# Nanobody substitutions at the YceD interface

Target, large ribosomal RNA subunit accumulation protein YceD from Gammaproteobacteria: MLNDSLPKYFDPRKYAHHESAIEGYLPLNQLKELCAVLASDEGDAFIHLDFRVDEDRRYIATGSLKTVVQVVCQRCMDSVSQELAVDLSLAFVYDEEHAKNIPSDYDPVVMTDGEVILADMVEQEIILALPIVAYHEESGCNPTAVKYASSTDDAPDDEQKPNPFSILANFKPSKS

Starting nanobody: EVQLVESGGGLVQAGGSLRLSCVASGITDFYPYNAWYRQPPGNERDWVATILYDRTEEADSVKGRFTVSRDNAKNTLYLQMNSLEPEDTATYYCWDLKRKIWGQGTLVTVSS

Here is the predicted structure of the unmutated complex.
């Protein structure tokens, strides 16, 4: 994956007037706010945007955002893959006040000094698309074992001895 | 040292209400992904509710009766429990994804 094929900053007005496109992959590990809610920072996001000026002279972009994120399974607490596919319909505005006037068909993006940081925008779109809860398919997950939560920290175990076995390891493993 | 401390548990009659709190200490950013789990006596720990940023989801067994919320300024997670049933009897645990830590738990007993 070529992570340098994308602009770090862009001027949506220039892209819209030139009817330019942005297309490429952005490593998820660059998206720090997102990674704080993922089970793993592995993977990339694919972004495709076509820019234009619409009939009402708005600077807009349409396209798609696709990624596979590793999130926490609510049943077993281990990593589960979640495919995200988002259709994007964006309108670029100068401030929050102008954002209030954008038709509901668009998601407003507020420019800073006429520019947008691509990674920040992509990060926000992924965060909005994240599932609140995720599960493995029923056969693919280890039930959350209660032994981990209560007994291991207070047990007379030295550091780990009496949790007889796989229960502690199963309680918190990432996907192996 | 980071700790999550649950409170607000106790004995309540069926049909009653309780509000649980989970206060995070030793940190400044108890956010954005927090959850409530519960462990009924003799059973596995079950998911109850999750908050991710400003979005919430509750388990089907408690939906409409329980509501999760968070006060970011106070680093506190809440669980409002209404219309309690004896099957809601459990130790309730708070969880923080960012640090992958659990609280100590607070016992809720719902008597018929």
């Amino acid at each position: 994956m070529l992570n340098d094929s994308l602009p770090k900053y862009f001027d949506p007005r220039k892209y819209a007037h030139h009817e330019s496109a942005i297309e490429g992959y952005l490593p998820l590990n660059q998206l720090k706010e997102l990674c704080a809610v993922l089970a793993s920072d592995e993977g990339d996001a694919f972004i495709h945007l076509d820019f234009r000026v619409d009939e009402d002279r708005r600077y807009i972009a349409t396209g798609s955002l696709k990624t596979v994120v590793q999130v926490v399974c609510q049943r077993c607490m281990d990593s589960v893959s979640q495919e995200l596919a988002v259709d994007l319909s964006l309108a670029f505005v100068y401030d929050e006040e102008h954002a209030k006037n954008i038709p509901s068909d668009y998601d407003p993006v507020v420019m800073t000094d006429g520019e947008v940081i691509l990674a920040d925008m992509v990060e926000q779109e992924i965060i909005l698309a994240l599932p609140i809860v995720a599960y493995h398919e029923e056969s693919g997950c280890n039930p959350t074992a209660v032994k981990y939560a209560s007994s291991t920290d207070d047990a007379p175990d030295d550091e780990q001895k009496p949790n007889p076995f796989s229960i502690l390891a199963n309680f918190k493993p990432s996907k192996s | 040292e980071v700790q999550l401390v649950e409170s607000g548990g106790g004995l309540v009659q069926a049909g009653g209400s309780l509000r649980l709190s989970c206060v995070a200490s030793g940190i400044t950013d108890f956010y954005p992904y927090n959850a409530w789990y519960r462990q009924p006596p003799g059973n596995e720990r079950d998911w109850v509710a999750t908050i991710l940023y400003d979005r919430t989801e509750e388990a089907d067994s408690v939906k409409g009766r329980f509501t999760v919320s968070r006060d970011n300024a106070k680093n506190t997670l809440y669980l409002q429990m209404n219309s309690l049933e004896p099957e809601d009897t459990a130790t309730y645990y708070c969880w923080d994804l960012k640090r992958k830590i659990w609280g100590q738990g607070t016992l809720v007993t719902v008597s018929s």

The site on YceD combined helix residues such as V37 and I127, strand residues V72 and M77, and loops carrying Q74 and L130 to V133. It was largely hydrophobic, with polar partners at Q74 and along the exposed backbone. The nanobody covered it with all three CDRs and several framework residues. Numbering runs sequentially along each chain and follows no antibody scheme.

All structures and effects here were computed, with no experimental confirmation. Each mutant was compared with the parent sequence, the best design up to that point.

## CDR1 and the edge of CDR3

Y33→K, in CDR1, was predicted to bind better and became the parent sequence. The tyrosine had rested against target V37 and hydrogen-bonded to target Q74. Lysine instead bonded to the backbone of target I132, and as the nanobody resettled, its Y37 gained a further bond to Q74. A long, flexible donor probably suited the exposed backbone of this loop.

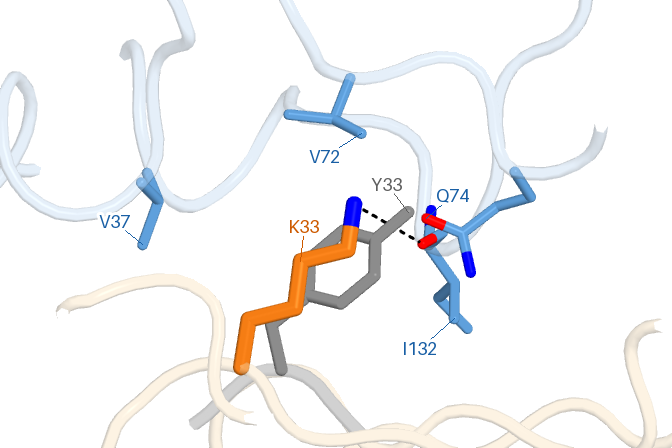
Y33→K near target V37, V72, Q74 and I132, with the old side chain in gray, the new one in orange and target residues in blue. Dashes in these pictures mark polar contacts in a single prediction; some don't hold up in repeat predictions, and the text doesn't count them.

R99→H, in CDR3, left predicted binding about the same and was not kept. Neither arginine nor histidine made lasting contact with YceD, which probably explained the indifference.

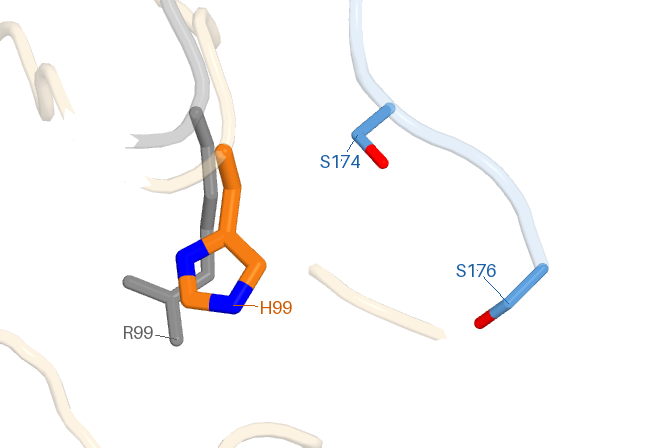
R99→H with target S174 and S176.

## CDR2 and the target's 127–133 segment

A35→L/R55→F came out far behind in the prediction. In the parent sequence, CDR1 residue A35 only grazed target Q74, while CDR2 residue R55 lay against target I132 and hydrogen-bonded to the backbone of target I127 and L130. The mutant could not be placed reliably. Phenylalanine cannot donate those bonds, and leucine may have been too bulky, but the two effects were not separated.

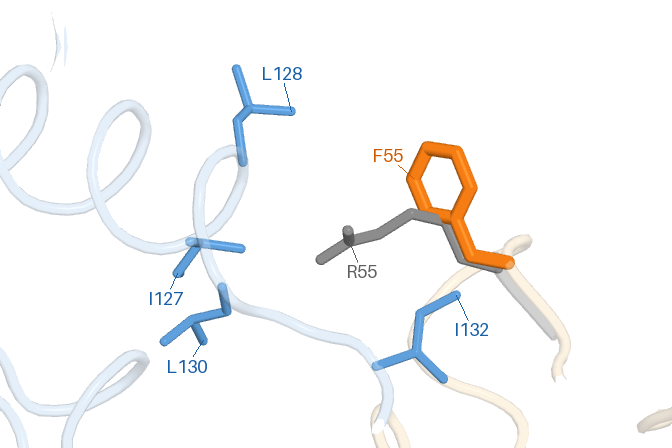
R55→F near target I127, L128, L130 and I132, with the mutant laid onto the parent's pose.

For L52→I/K100→M, the predicted effect was strongly negative. CDR2 position 52 traded contact with target I132 for target V37, while CDR3 position 100 stayed peripheral, brushing target M77 instead of A39. Binder K33 lost its backbone bond and binder T50 lost contact with target V133. A loosened hold on that loop was a plausible cause, though this mutant could not assign it to either substitution.

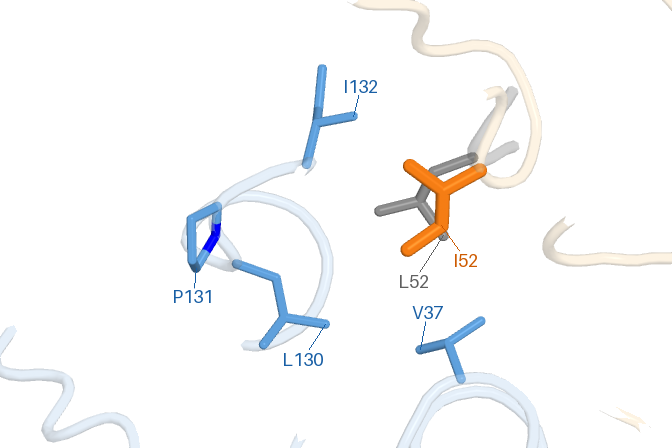
L52→I among target V37, L130, P131 and I132.

K33→T/Y53→W was expected to hurt considerably. In CDR2, tryptophan kept the tyrosine's contact with target I127 and added V37 and L130. Threonine, however, only skimmed target V37 and did not replace the lysine's bond to the target I132 backbone. Binder T50 and W95 also lost packing. The extra hydrophobic contact evidently did not rescue the pair.

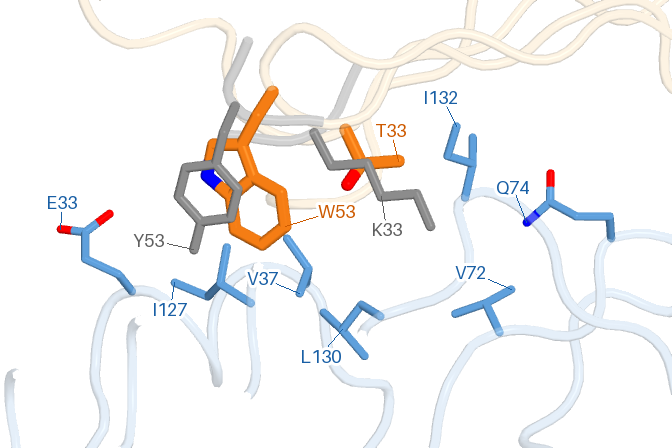
K33→T/Y53→W with target E33, V37, Q74, I127, L130 and I132.

T50→E/R99→Q was predicted to bind much worse. T50, in CDR2, had hydrogen-bonded to target Q74 and nestled against target I132 and V133. The mutant adopted a different binding arrangement, with the glutamate making only glancing contact with target P173. Position 99 remained out of contact, so the likelier cause was a longer, charged side chain in a snug, partly hydrophobic space.

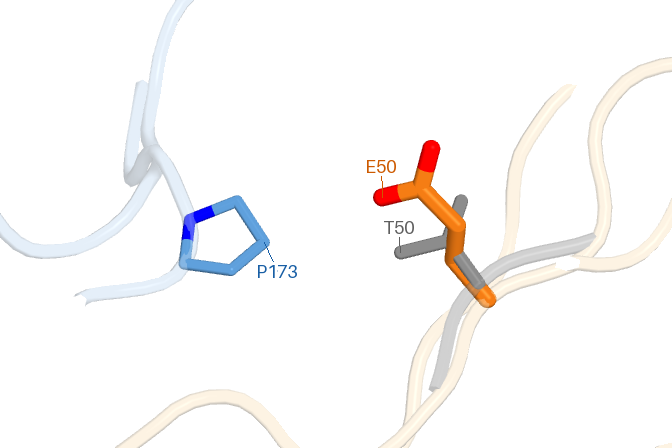
T50→E with target P173, the parent laid onto the mutant's pose.

## CDR3 and the center of the interface

L97→Y, in CDR3, came out behind in the prediction. Leucine had bridged target V37 and V72. Tyrosine kept V72 and gained a hydrogen bond to target Q74 but let go of V37. Binder W95 also lost target V72, and binder T50 lost target V133. The larger ring may have displaced its neighbors at a cost the new bond did not repay.

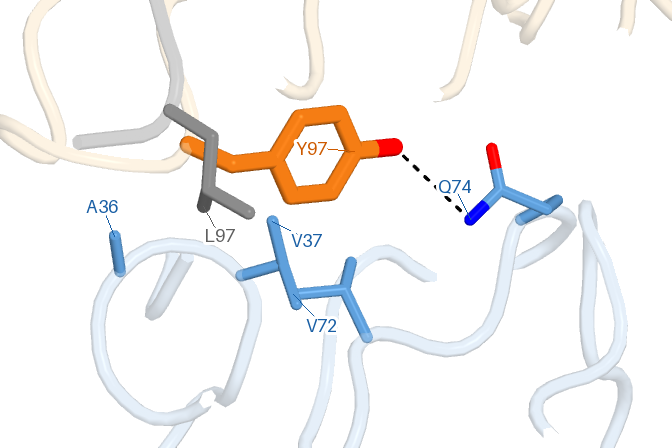
L97→Y beside target A36, V37, V72 and Q74.

The predicted effect of A35→G/L52→I was negative. Glycine gave up the alanine's faint contact with target Q74, while isoleucine kept target I132 and added V37. Binder P32 and Y53 gained contacts with target A36 and E33, but binder K33 lost its bond to the I132 backbone and binder T50 left target V133. The nanobody seemed to lean toward the helix at the loop's expense.

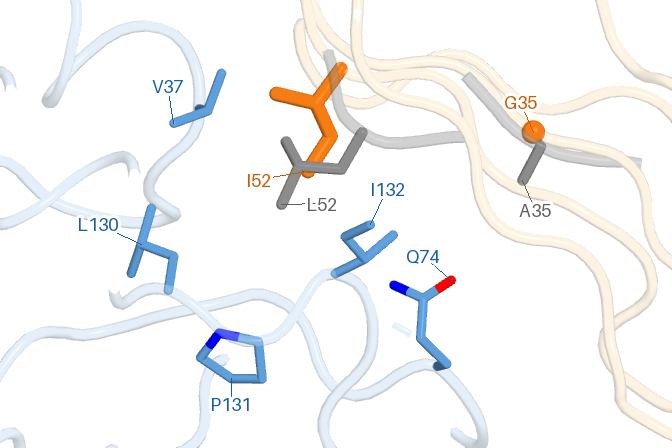
A35→G/L52→I with target V37, Q74, L130, P131 and I132.

T50→Q alone was expected to hurt badly. No dependable binding arrangement emerged, so there were no new contacts to inspect. Glutamine is uncharged and can form hydrogen bonds, as threonine did with target Q74, which suggested that its greater length fitted poorly against target I132 and V133.

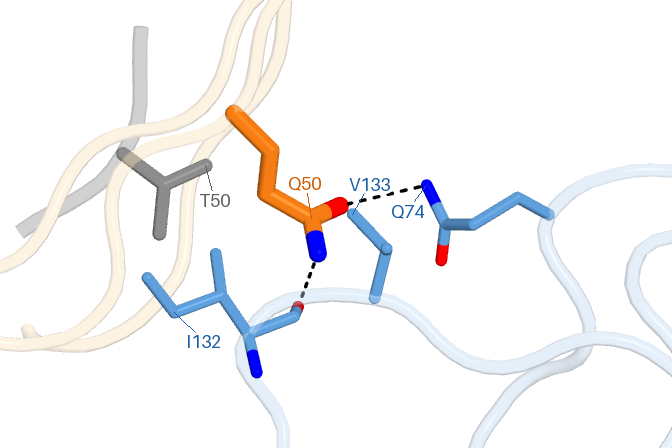
T50→Q near target Q74, I132 and V133.

## The rim of CDR2 and the flanking CDR3 positions

Y53→G fell far behind in the prediction. The tyrosine had covered target I127, whereas glycine made no persistent contact. Removing the ring probably uncovered a hydrophobic patch, and glycine may also have made CDR2 more flexible.

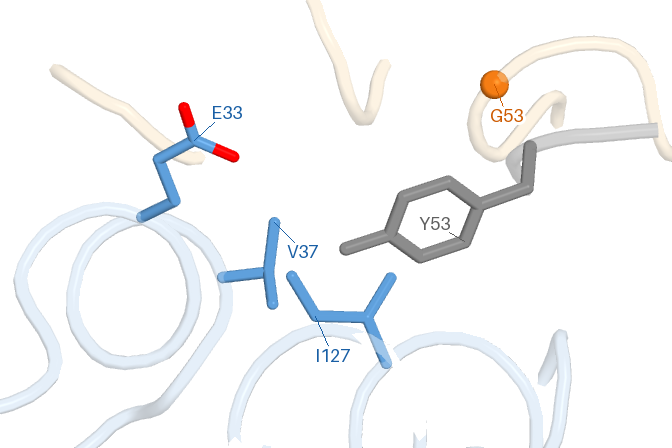
Y53→G with target E33, V37 and I127.

T56→I/L97→S was predicted to bind worse. CDR2 position 56 only brushed target I132 with either side chain. Serine lost the leucine's firm packing against target V37 and V72, and binder T50 lost its bond to target Q74, although binder Y53 and K98 gained contacts with the target helix. The small, polar serine was the likelier culprit, but it was not tested alone.

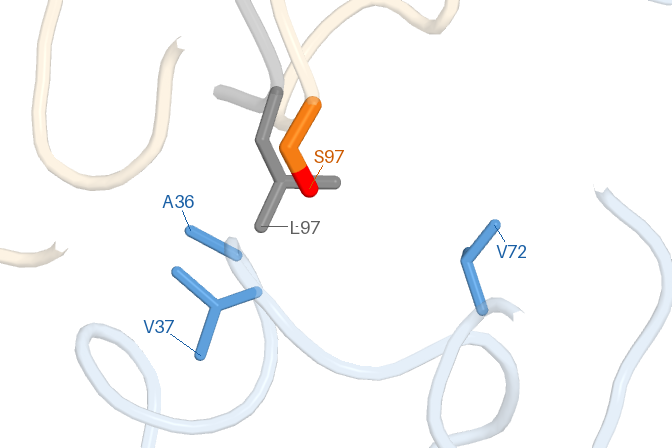
L97→S beside target A36, V37 and V72.

E57→W, in CDR2, had a large negative predicted effect. The glutamate had lain against target I132, and the mutant yielded no trustworthy model of the complex. Although the neighboring surface was hydrophobic, there may have been no room for a rigid indole, or the charge may have mattered.

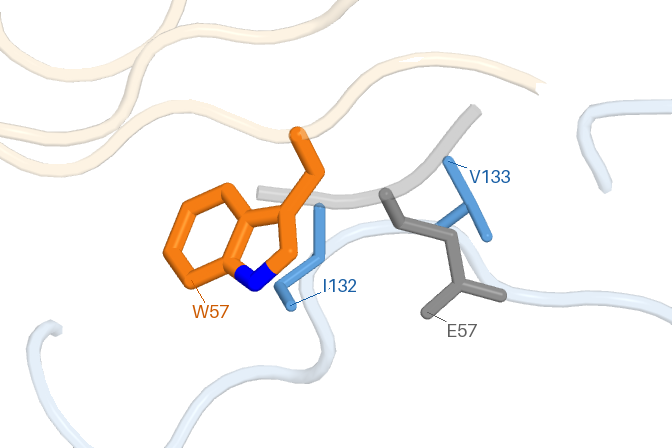
E57→W near target I132 and V133.

With R99→T, the prediction was essentially unchanged, and the parent sequence stayed. Threonine, like arginine, found no stable partner on YceD. Binder L52 gained contact with target L130 and binder R55 bonded to the target L128 backbone, but neither brought a clear benefit.

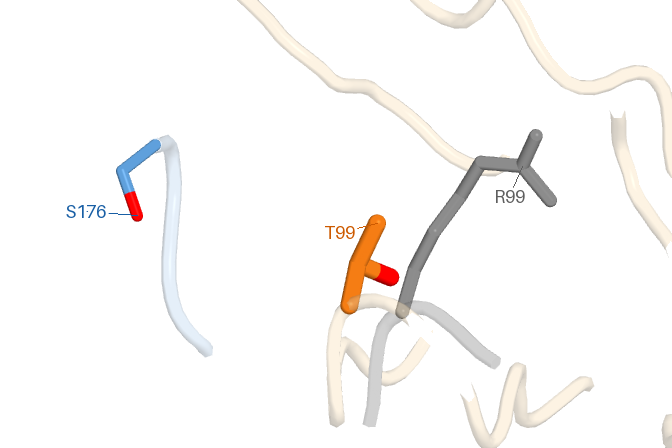
R99→T with target S176.

## CDR1 and CDR2 around target Q74 and I132

L52→I on its own was expected to hurt. Isoleucine added target V37 to the leucine's contact with target I132, but binder K33 again lost its backbone bond and binder T50 lost target V133. Branching closer to the main chain probably nudged these neighbors out of place. The match with A35→G/L52→I suggested that A35→G had mattered little, while the steeper fall of L52→I/K100→M hinted at an added cost from K100→M that the contacts did not explain.

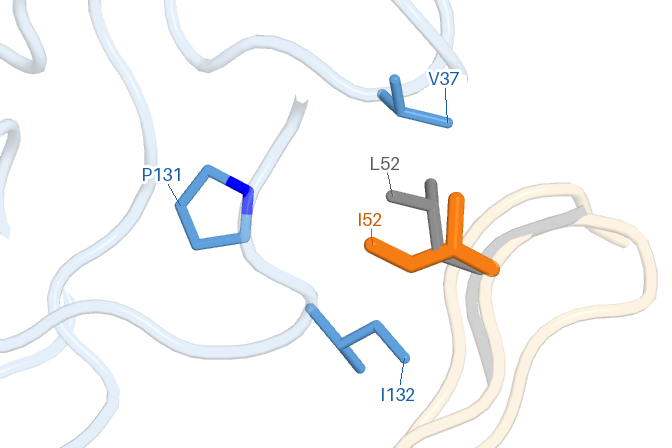
L52→I with target V37, P131 and I132, the parent laid onto the mutant's pose.

P32→G/T50→V came out far ahead in the prediction and became the parent sequence. In CDR1, glycine gave up most of the proline's contact with target V37. Valine replaced the threonine's hydrogen bond to target Q74 with packing and kept target I132 and V133. Binder K33 now bonded to both Q74 and the I132 backbone. Binder W47 and Y53 gained bonds to target Y135 and the E33 backbone, respectively, and binder L52 reached target V37.

Valine has nearly the shape of threonine with a methyl in place of the hydroxyl, which plausibly suited this hydrophobic space, while glycine may have let CDR1 adjust. Neither was tested alone, so the credit belonged to the pair.

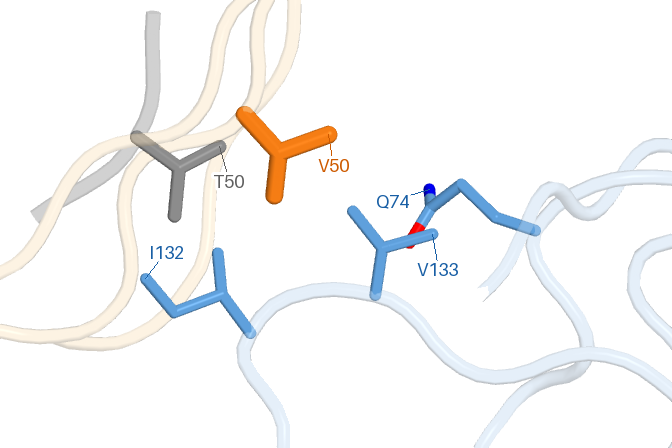
T50→V against target Q74, I132 and V133.

G32→R/K33→G was predicted to bind far worse than the new parent sequence. Arginine formed a salt bridge with target E33 and lay along target A36 and V37, but glycine at 33 lost both of the lysine's hydrogen bonds. Binder L52 also came away from target I132, and binder W102 from target L168. The gains on the helix apparently could not offset these losses.

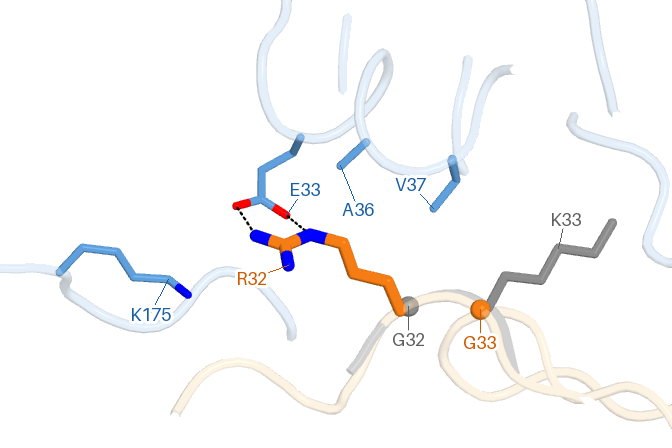
G32→R/K33→G with target E33, A36, V37 and K175, the parent laid onto the mutant's pose.

T56→S made no appreciable predicted difference and was not carried forward. Both side chains were only at the fringe of target I132, so the threonine's methyl group probably contributed little.

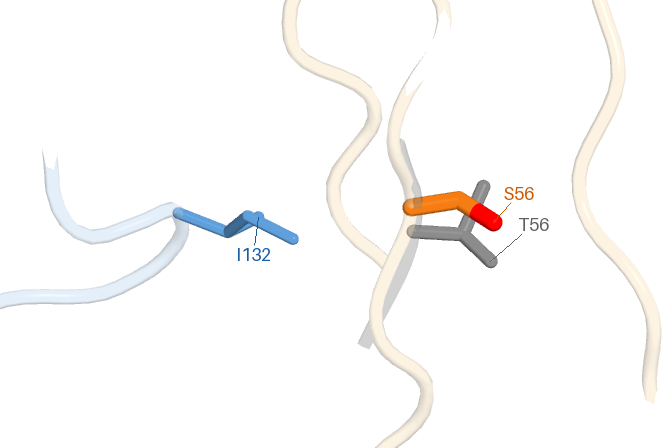
T56→S beside target I132.

For K33→I, the predicted effect was negative. Isoleucine rested against target V37 but could not form the lysine's bonds to target Q74 and the I132 backbone. Binder V50 lost its packing against Q74, and binder W102 lost target L168. This single substitution supported the view that a long hydrogen-bond donor served position 33 better than a hydrophobic group.

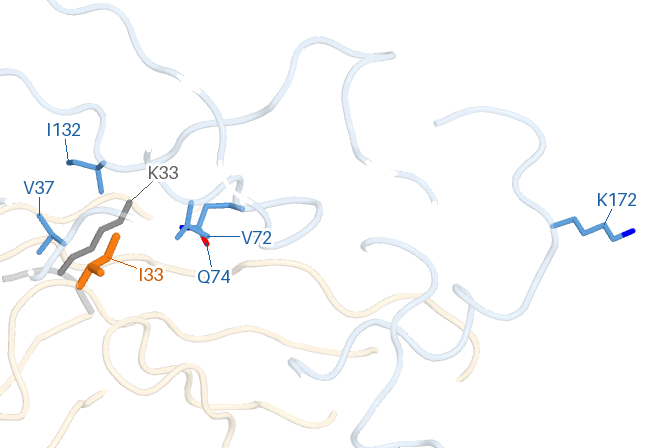
K33→I with target V37, V72, Q74, I132 and K172.

## The interface as a whole

The best design carried P32→G/Y33→K/T50→V. It was predicted to bind far better than the starting nanobody, with a confidently modelled interface.

Final nanobody: EVQLVESGGGLVQAGGSLRLSCVASGITDFYGKNAWYRQPPGNERDWVAVILYDRTEEADSVKGRFTVSRDNAKNTLYLQMNSLEPEDTATYYCWDLKRKIWGQGTLVTVSS

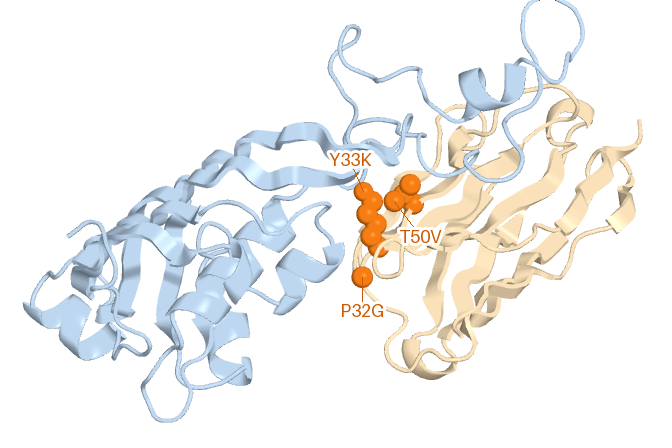
The final complex, with YceD in pale blue, the nanobody in pale orange and side chains that differ from the start as orange spheres.

The predictions favored a close hold on target Q74 and the segment from I127 to V133. On the binder, that meant lysine at 33 to donate hydrogen bonds, compact valine at 50 (together with glycine at 32), leucine rather than isoleucine at 52, and an aromatic ring at 53 over target I127. Binder R55 supplied further backbone bonds, though it was only replaced as part of a pair, and E57 was preferred to tryptophan. At 97, leucine spanned target V37 and V72 better than the alternatives tried.

Binder Y37, W47, W95 and W102 were never varied, but together they covered target V72, Q74, M77, V133 and L168, while binder E44 formed a salt bridge with target K147. Binder position 99 tolerated histidine and threonine, and position 56 tolerated serine, without predicted gain.

The predictions argued against long polar side chains at binder position 50, a bulky ring at 57 or 97, and removal of the ring at 53. They also disfavored extra contact with the target helix around V37 when it came at the cost of the lysine's bond to the target I132 backbone.